User: The target is a periplasmic protein from Sulfurospirillum: MKILLILLLTLCLYADHDGKKEHHLSKDLSYLELTSEQKEVAKSIIKQFRVDIKAFREFKGKMEDQKEALLTHEVLNEEDLQKINQAISQKSSAIESHFLLQMHNLLTPEQRQKFAHNLEEWEVE

The starting minibinder is: GLEEVFDAALAEIDQFIAQYKEADPAKHQAFKNLKAAVSRYREQARAMGPNPTKKQRYAIVYQAEELDTELLDQDNGPGQRILNRIDAALKQ

The predicted pose of the binder on its target:
């Protein structure tokens, strides 16, 4: 009983002080220790995420072109800029949310803790 | 700066090439292929000058993302970690 409690406290302390982890190895999934079945599903999820990001970047380019054109008009409406920016944000947020949901459904609770530590590596830009 | 990041990445790739030269022909070839790709990225970065724009840097980032997908498919974790450091430096 007391030995188990000491081990749990020690483990928590190590987790809190692990600031030297490979902060940017999140795209390499080895730290998750996925099963073979999980790994194949994860590869599929990431490949679709990359397809979605590529399409998003094309859409965003078109939206930036529209903003550039608006700036050359005699009259500029703030609502027109907001609509463009909202469309960009909505698409990037949807892609990220969908990816994170798929990973959440795939991962065990322990794996989710590790994945959440590296969440910034999966931001849509 | 960015040149030093590329030089460090290429040096690390050379260590893997040497490590696998006699031990694992498939991994040896995989790291030689990675060296060729990263060398091309360095030449692209050099062509952009000392203070590249975000748009210029992201042209390399997109290529690295395609390569990362290939490395993921090959279960090449060490290769992905090297690319992640280049990716991070290009996004600064």
């Amino acid at each position: 009983m007391k030995i188990l409690l000491i081990l749990l406290l020690t483990l928590c302390l190590y987790a809190d002080h692990d600031g030297k982890k490979e902060h940017h190895l999140s795209k390499d999934l080895s730290y998750l220790e996925l099963t073979s079945e999980q790994k194949e599903v994860a590869k599929s999820i990431i490949k679709q995420f990359r397809v979605d990001i590529k399409a998003f970047r094309e859409f965003k380019g078109k939206m930036e072109d529209q903003k550039e054109a608006l700036l050359t008009h005699e009259v500029l409406n703030e609502e027109d800029l907001q609509k463009i920016n909202q469309a960009i944000s909505q698409k990037s947020s949807a892609i990220e949310s969908h990816f994170l949901l798929q990973m959440h459904n795939l991962l065990t609770p322990e794996q989710r803790q590790k994945f959440a530590h590296n969440l910034e590596e999966w931001e849509v830009e | 700066g960015l040149e030093e990041v590329f030089d460090a990445a290429l040096a690390e790739i050379d260590q893997f090439i040497a490590q696998y030269k006699e031990a694992d022909p498939a991994k040896h070839q995989a790291f030689k292929n990675l060296k060729a790709a990263v060398s091309r990225y360095r030449e692209q970065a050099r062509a952009m000058g000392p203070n590249p724009t975000k748009k210029q840097r992201y042209a390399i980032v997109y290529q690295a993302e395609e390569l990362d997908t290939e490395l993921l498919d090959q279960d090449n974790g060490p290769g992905q970690r090297i690319l992640n450091r280049i990716d991070a430096a290009l996004k600064q």

Advisor: All structures and binding effects here are computed, not measured.

User: How does E66D/T69D/G77D rate as a change to the starting design?

Advisor: Very harmful, most likely; no reliable complex is predicted. Originally, binder Thr69 hydrogen-bonds to target Arg50, while Glu66 and Gly77 graze target Lys54 and Asp28. An aspartate at 77 might repel Asp28, but the swaps can't be separated. The starting design remains the template.

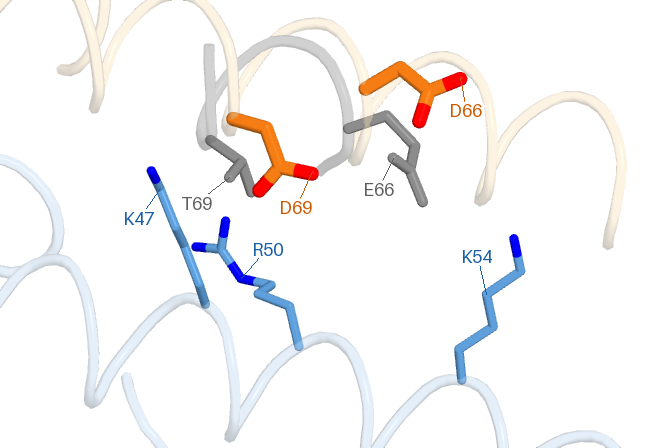
T69D and E66D laid onto the earlier pose near target Lys47, Arg50 and Lys54, with old side chains gray, new ones orange and target residues blue. Each close-up shows one of several predicted models, with close polar atoms joined by dashes; the text follows the consensus of the predictions, so the two can differ.

User: Relative to the template, is D68N/D75P/K91L a tighter or a looser binder?

Advisor: Far looser, as predicted, again without a trustworthy pose. Binder Asp68 and Asp75 lose the charges that pair with target Arg50 and Lys43. That probably outweighs any relief from removing binder Lys91, which sits near the like-charged target Lys27.

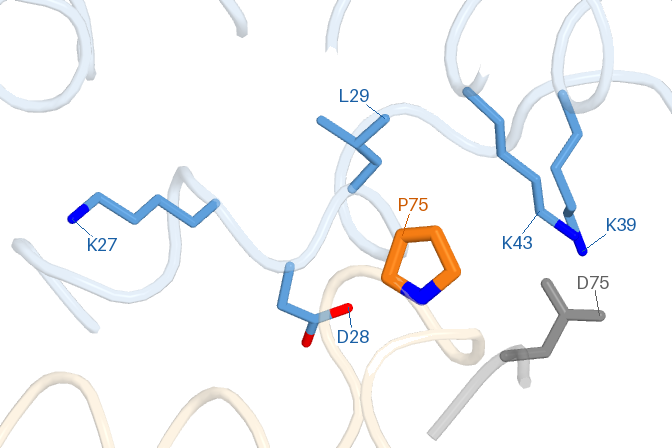
D75P laid onto the earlier pose near target Lys39 and Lys43.

User: In which direction does L72M/D75Y/D87S push binding?

Advisor: Downward, in the model. The pose shifts, and binder Met72 packs against target Lys43 and Lys47, where leucine reaches Lys43 and Ile46. In the binder's loop, Tyr75 trades the salt bridge with target Lys43 for packing on Lys21 and His23, possibly a poor exchange. Position 87 has no steady contact either way.

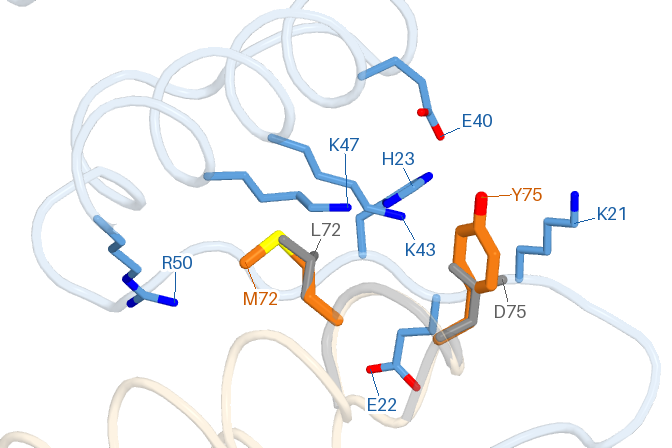
L72M and D75Y near target Lys21, His23, Lys43 and Lys47, with the old binder laid onto the new pose.

User: How would you rate E66D/N84S?

Advisor: Beneficial, most likely, and it becomes the template. On binder helix 3, Asp66 forms a salt bridge with target Lys54, which the longer glutamate only brushes. On helix 4, Ser84 packs against target loop residues Leu25 and Ser26, replacing asparagine's hydrogen bond to the His24 backbone. Either swap could supply the gain, but E66D is evidently tolerable without its partners from the first step.

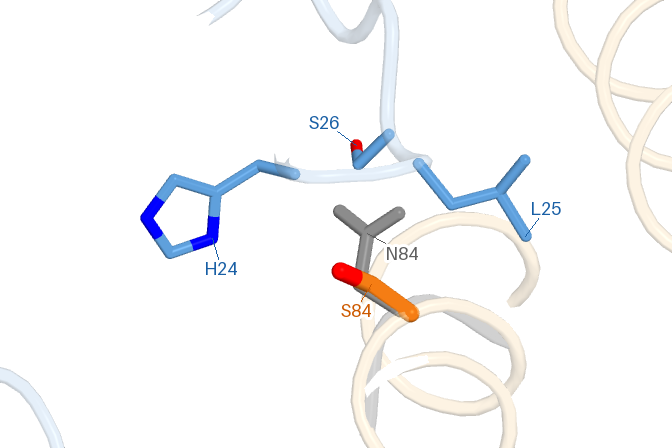
N84S beside target His24, Leu25 and Ser26, with the old binder laid onto the new pose.

User: Is D68E/R81M tighter or looser than this template?

Advisor: Much looser, by prediction, with no dependable pose. In the template, binder Asp68 pairs with target Arg50 and hydrogen-bonds to the Lys27 backbone, while binder Arg81 pairs with target Asp28. Methionine cannot form a salt bridge, and glutamate may overreach.

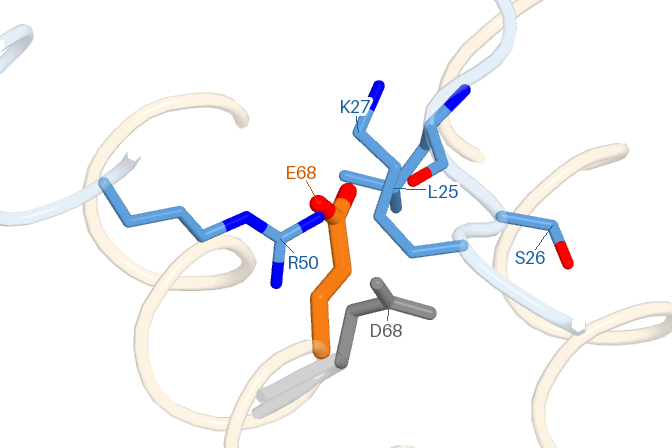
D68E laid onto the earlier pose near target Lys27 and Arg50.

User: Which way does N33D/G77I/D87V move binding?

Advisor: Upward, the model says, making this the new template. Binder Ile77 packs on target Asp28 and Ser30, where glycine offers almost no surface. The pose shifts, and binder Asp75 gains a salt bridge with target Lys39. Positions 33 and 87 make no steady contact, so Ile77 is the plausible contributor, though it isn't tested alone.

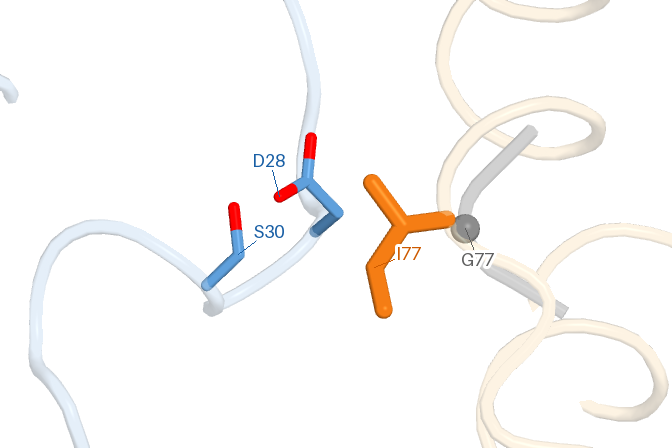
G77I beside target Asp28 and Ser30.

User: What is your rating of Y62I/D68E/Q80N?

Advisor: Strongly harmful, in all likelihood. The smaller binder residues Ile62 and Asn80 only skim target Arg57 and Asp28, against which tyrosine and glutamine pack. Glu68 keeps the salt bridge to target Arg50 but loses the packing, and in the shifted pose binder Thr69 loses its hydrogen bond there. Charge alone seems insufficient without a close fit.

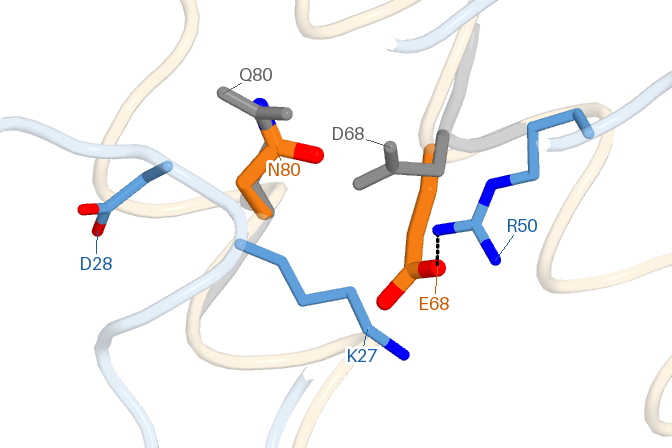
D68E and Q80N near target Asp28 and Arg50, with the old binder laid onto the new pose.

User: Does R81F/K91R bind more tightly or more loosely than the template?

Advisor: Far more loosely, according to the prediction. Binder Arg81 has a salt bridge to target Asp28 and a hydrogen bond to Ser30, and phenylalanine can make neither. Binder Lys91 pairs with target Glu125, but as the pose moves, Arg91 lands near the positive target Arg57. Ile77 also loses its packing.

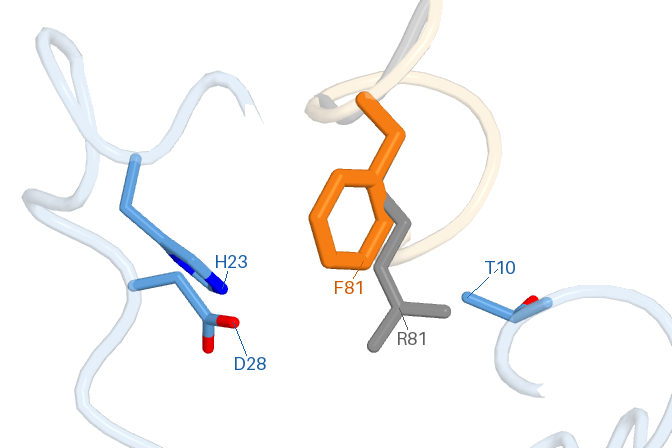
R81F near target His23 and Asp28, with the old binder laid onto the new pose.

User: Where does T69D/I77L send binding?

Advisor: Sharply downward, as modelled. Binder Asp69 gains a salt bridge with target Arg50 but gives up threonine's packing on Lys47. Leu77 keeps target Asp28 and misses Ser30, and binder Gln80 comes off Asp28. The added ion pair apparently can't repay the lost fit.

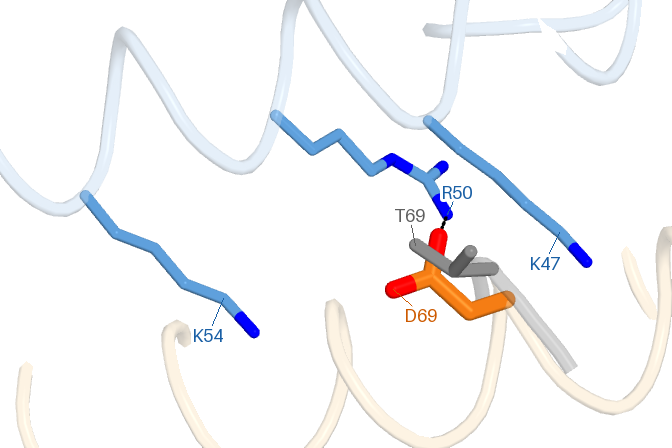
T69D near target Lys47, Arg50 and Lys54.

User: How does D73S/I77L rate?

Advisor: Very harmful, most likely. Binder Ser73 keeps the backbone hydrogen bond with target Lys43 but loses the salt bridge to Lys47, and the pose shifts. Leu77 again misses target Ser30, and Gln80 again leaves target Asp28. The repetition suggests that isoleucine's branching near the backbone suits this spot better.

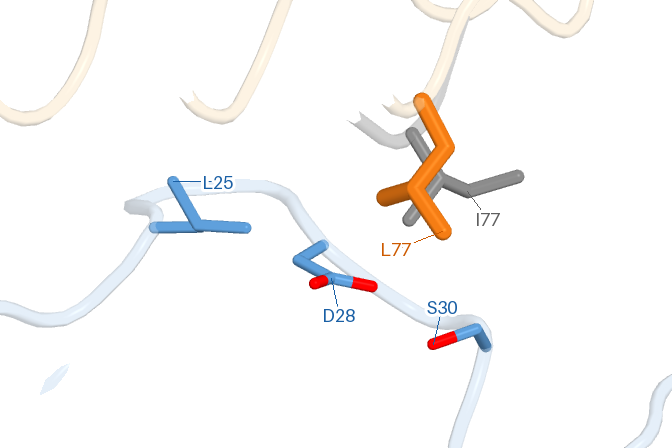
I77L near target Leu25, Asp28 and Ser30.

User: Against the template, is Y62D/Q80K/S84N tighter or looser?

Advisor: Looser, by prediction. Binder Asp62 forms salt bridges with target Arg50 and Arg57, but in the altered pose Asp68 and Thr69 lose their hold on Arg50, so the new pairing may merely displace a better one. Binder Lys80 packs on target Asp28 as glutamine does, while Asn84 loses serine's packing on target Ser26.

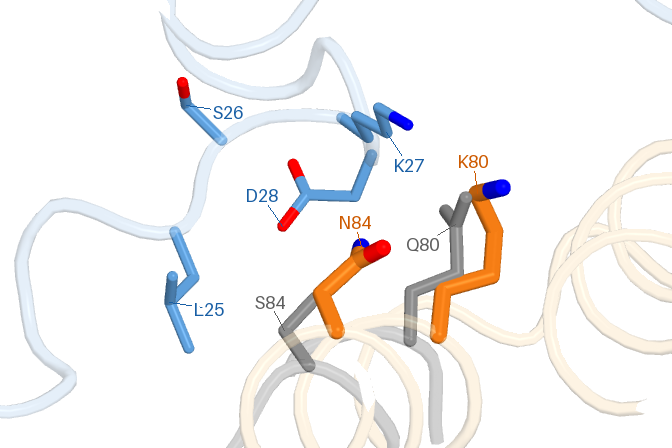
S84N and Q80K near target Ser26, Lys27 and Asp28.

User: In which direction does Y62H/L72Y push binding?

Advisor: Downward, in the model. Binder His62 adds hydrogen bonds with target Arg50 and Arg57, and Tyr72 extends leucine's packing to target Asp28, Leu29, Lys39 and Ala42. Yet the pose shifts, and target Arg50 exchanges binder Asp68 and Thr69 for Glu65 and Asp66. As in the previous step, that original grip seems worth more than the additions.

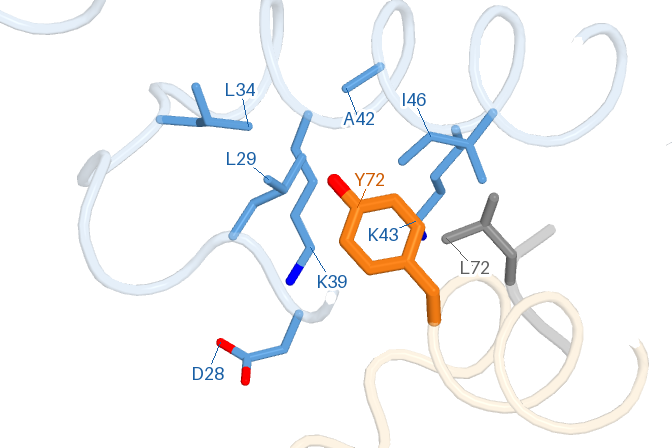
L72Y among target Asp28, Leu29, Lys39, Ala42, Lys43 and Ile46.

User: How would you rate D75E/I77K/Q80Y?

Advisor: Severely harmful, most likely, with no credible pose predicted. In the template, binder Asp75 bridges target Lys39 and Lys43, while Ile77 and Gln80 both rest on target Asp28. Longer or bulkier replacements may not fit, though the responsible swap is unclear.

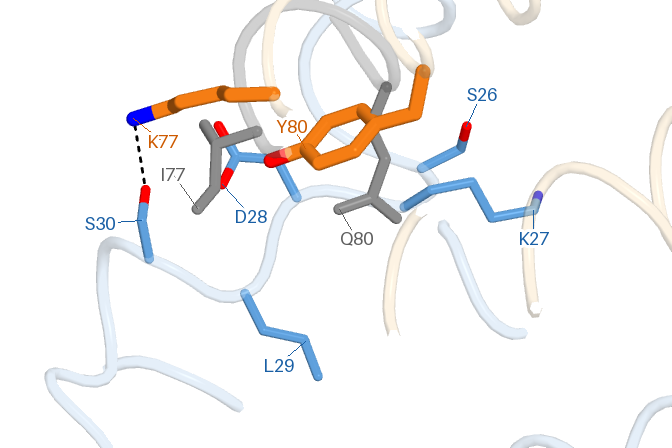
I77K and Q80Y near target Asp28 and Ser30.

User: Is I77V/S84D a tighter or a looser binder than the template?

Advisor: Looser, as computed. Binder Asp84 hydrogen-bonds to the backbone of target Leu25 and Ser26 and adds packing on His24. But Val77, one carbon shorter than isoleucine, hardly reaches target Asp28 and Ser30, and binder Lys91 loses target Glu125. Those losses presumably dominate.

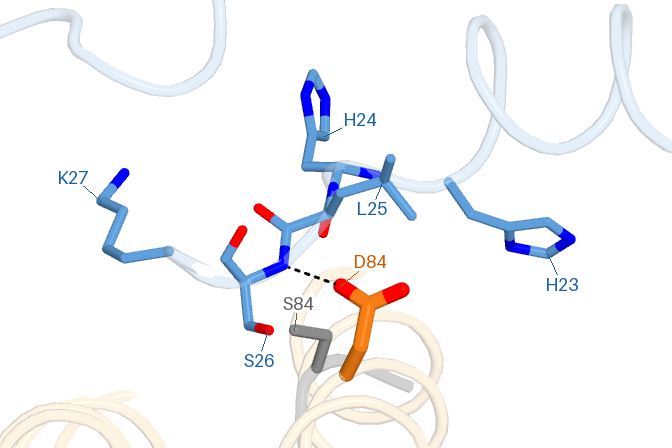
S84D beside target His24, Leu25 and Ser26.

User: Which way does L34A/E70V/P78E move binding?

Advisor: Upward, by prediction, and it becomes the template. None of these binder positions touches the target steadily before or after, so the contacts don't explain the gain. Replacing proline might steady helix 4, but that is conjecture.

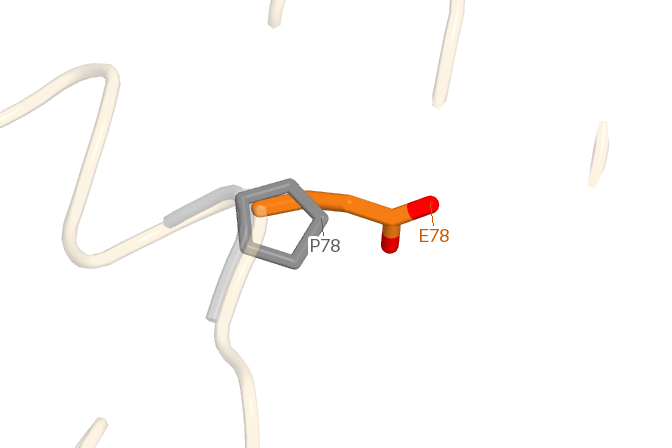
P78E, with no target residue close enough to be drawn.

User: What is your rating of D73I/R85N?

Advisor: Very harmful, most likely. Binder Ile73 retains the packing on target Lys47 and the backbone hydrogen bond with Lys43, but loses the Lys47 salt bridge. The pose shifts, and binder Asp68, Thr69 and Leu72 each lose some packing. Position 85 has no steady contact, so, as with Ser73, the missing charge is the likely cause.

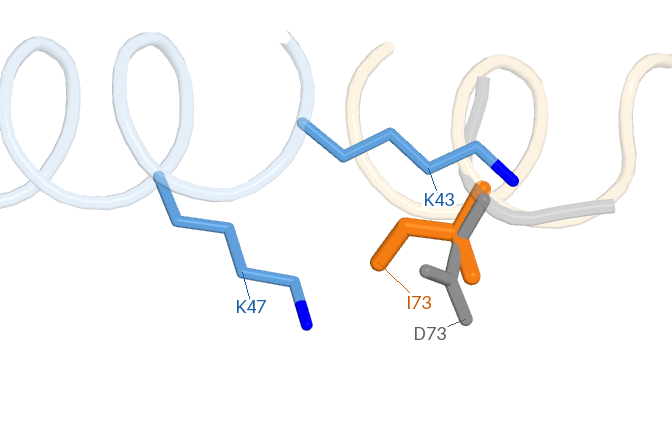
D73I beside target Lys43 and Lys47.

User: Which design comes out best, and what does this target want?

Advisor: The best carries E66D/N84S, N33D/G77I/D87V and L34A/E70V/P78E. It has a confidently modelled interface and is predicted to bind far better than the starting design.

Its sequence is: GLEEVFDAALAEIDQFIAQYKEADPAKHQAFKDAKAAVSRYREQARAMGPNPTKKQRYAIVYQAEDLDTVLLDQDNIEGQRILSRIVAALKQ

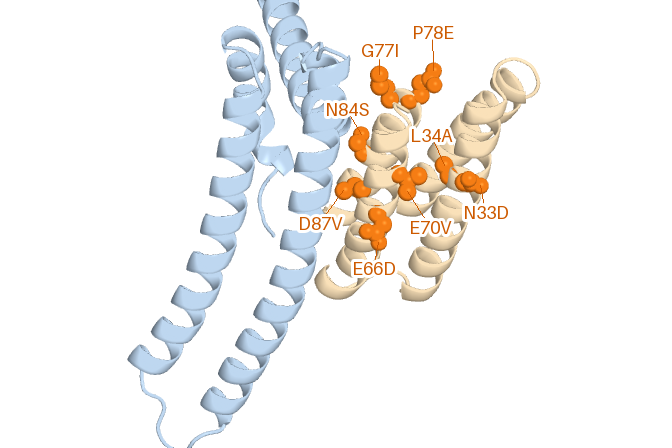
The final complex, with the target pale blue, the binder pale orange and side chains that differ from the start as orange spheres.

The predictions favor acids on binder helix 3 and the following loop, facing the target's basic helical surface: Glu65 for Arg57, Asp66 for Lys54, Asp68 for Arg50, Asp73 for Lys47, and Asp75 for Lys39 and Lys43. Among them, the binder needs close fits, with aromatic Tyr62 on target Arg57, small polar Thr69 on Lys47 and Arg50, and aliphatic Leu72 on Lys43 and Ile46.

On binder helix 4, they favor branched Ile77 and positive Arg81 at target Asp28 and Ser30, polar Gln80 against Asp28, small Ser84 by Leu25 and Ser26, and Lys91 opposite Glu125.

They disfavor neutralizing or lengthening the binder's aspartates at 68 and 75, removing the charge at 73 or 81, replacing Ile77 even with a close relative, and adding contacts that pull target Arg50 away from binder Asp68 and Thr69. Since every step combines swaps, these single-position preferences remain inferences.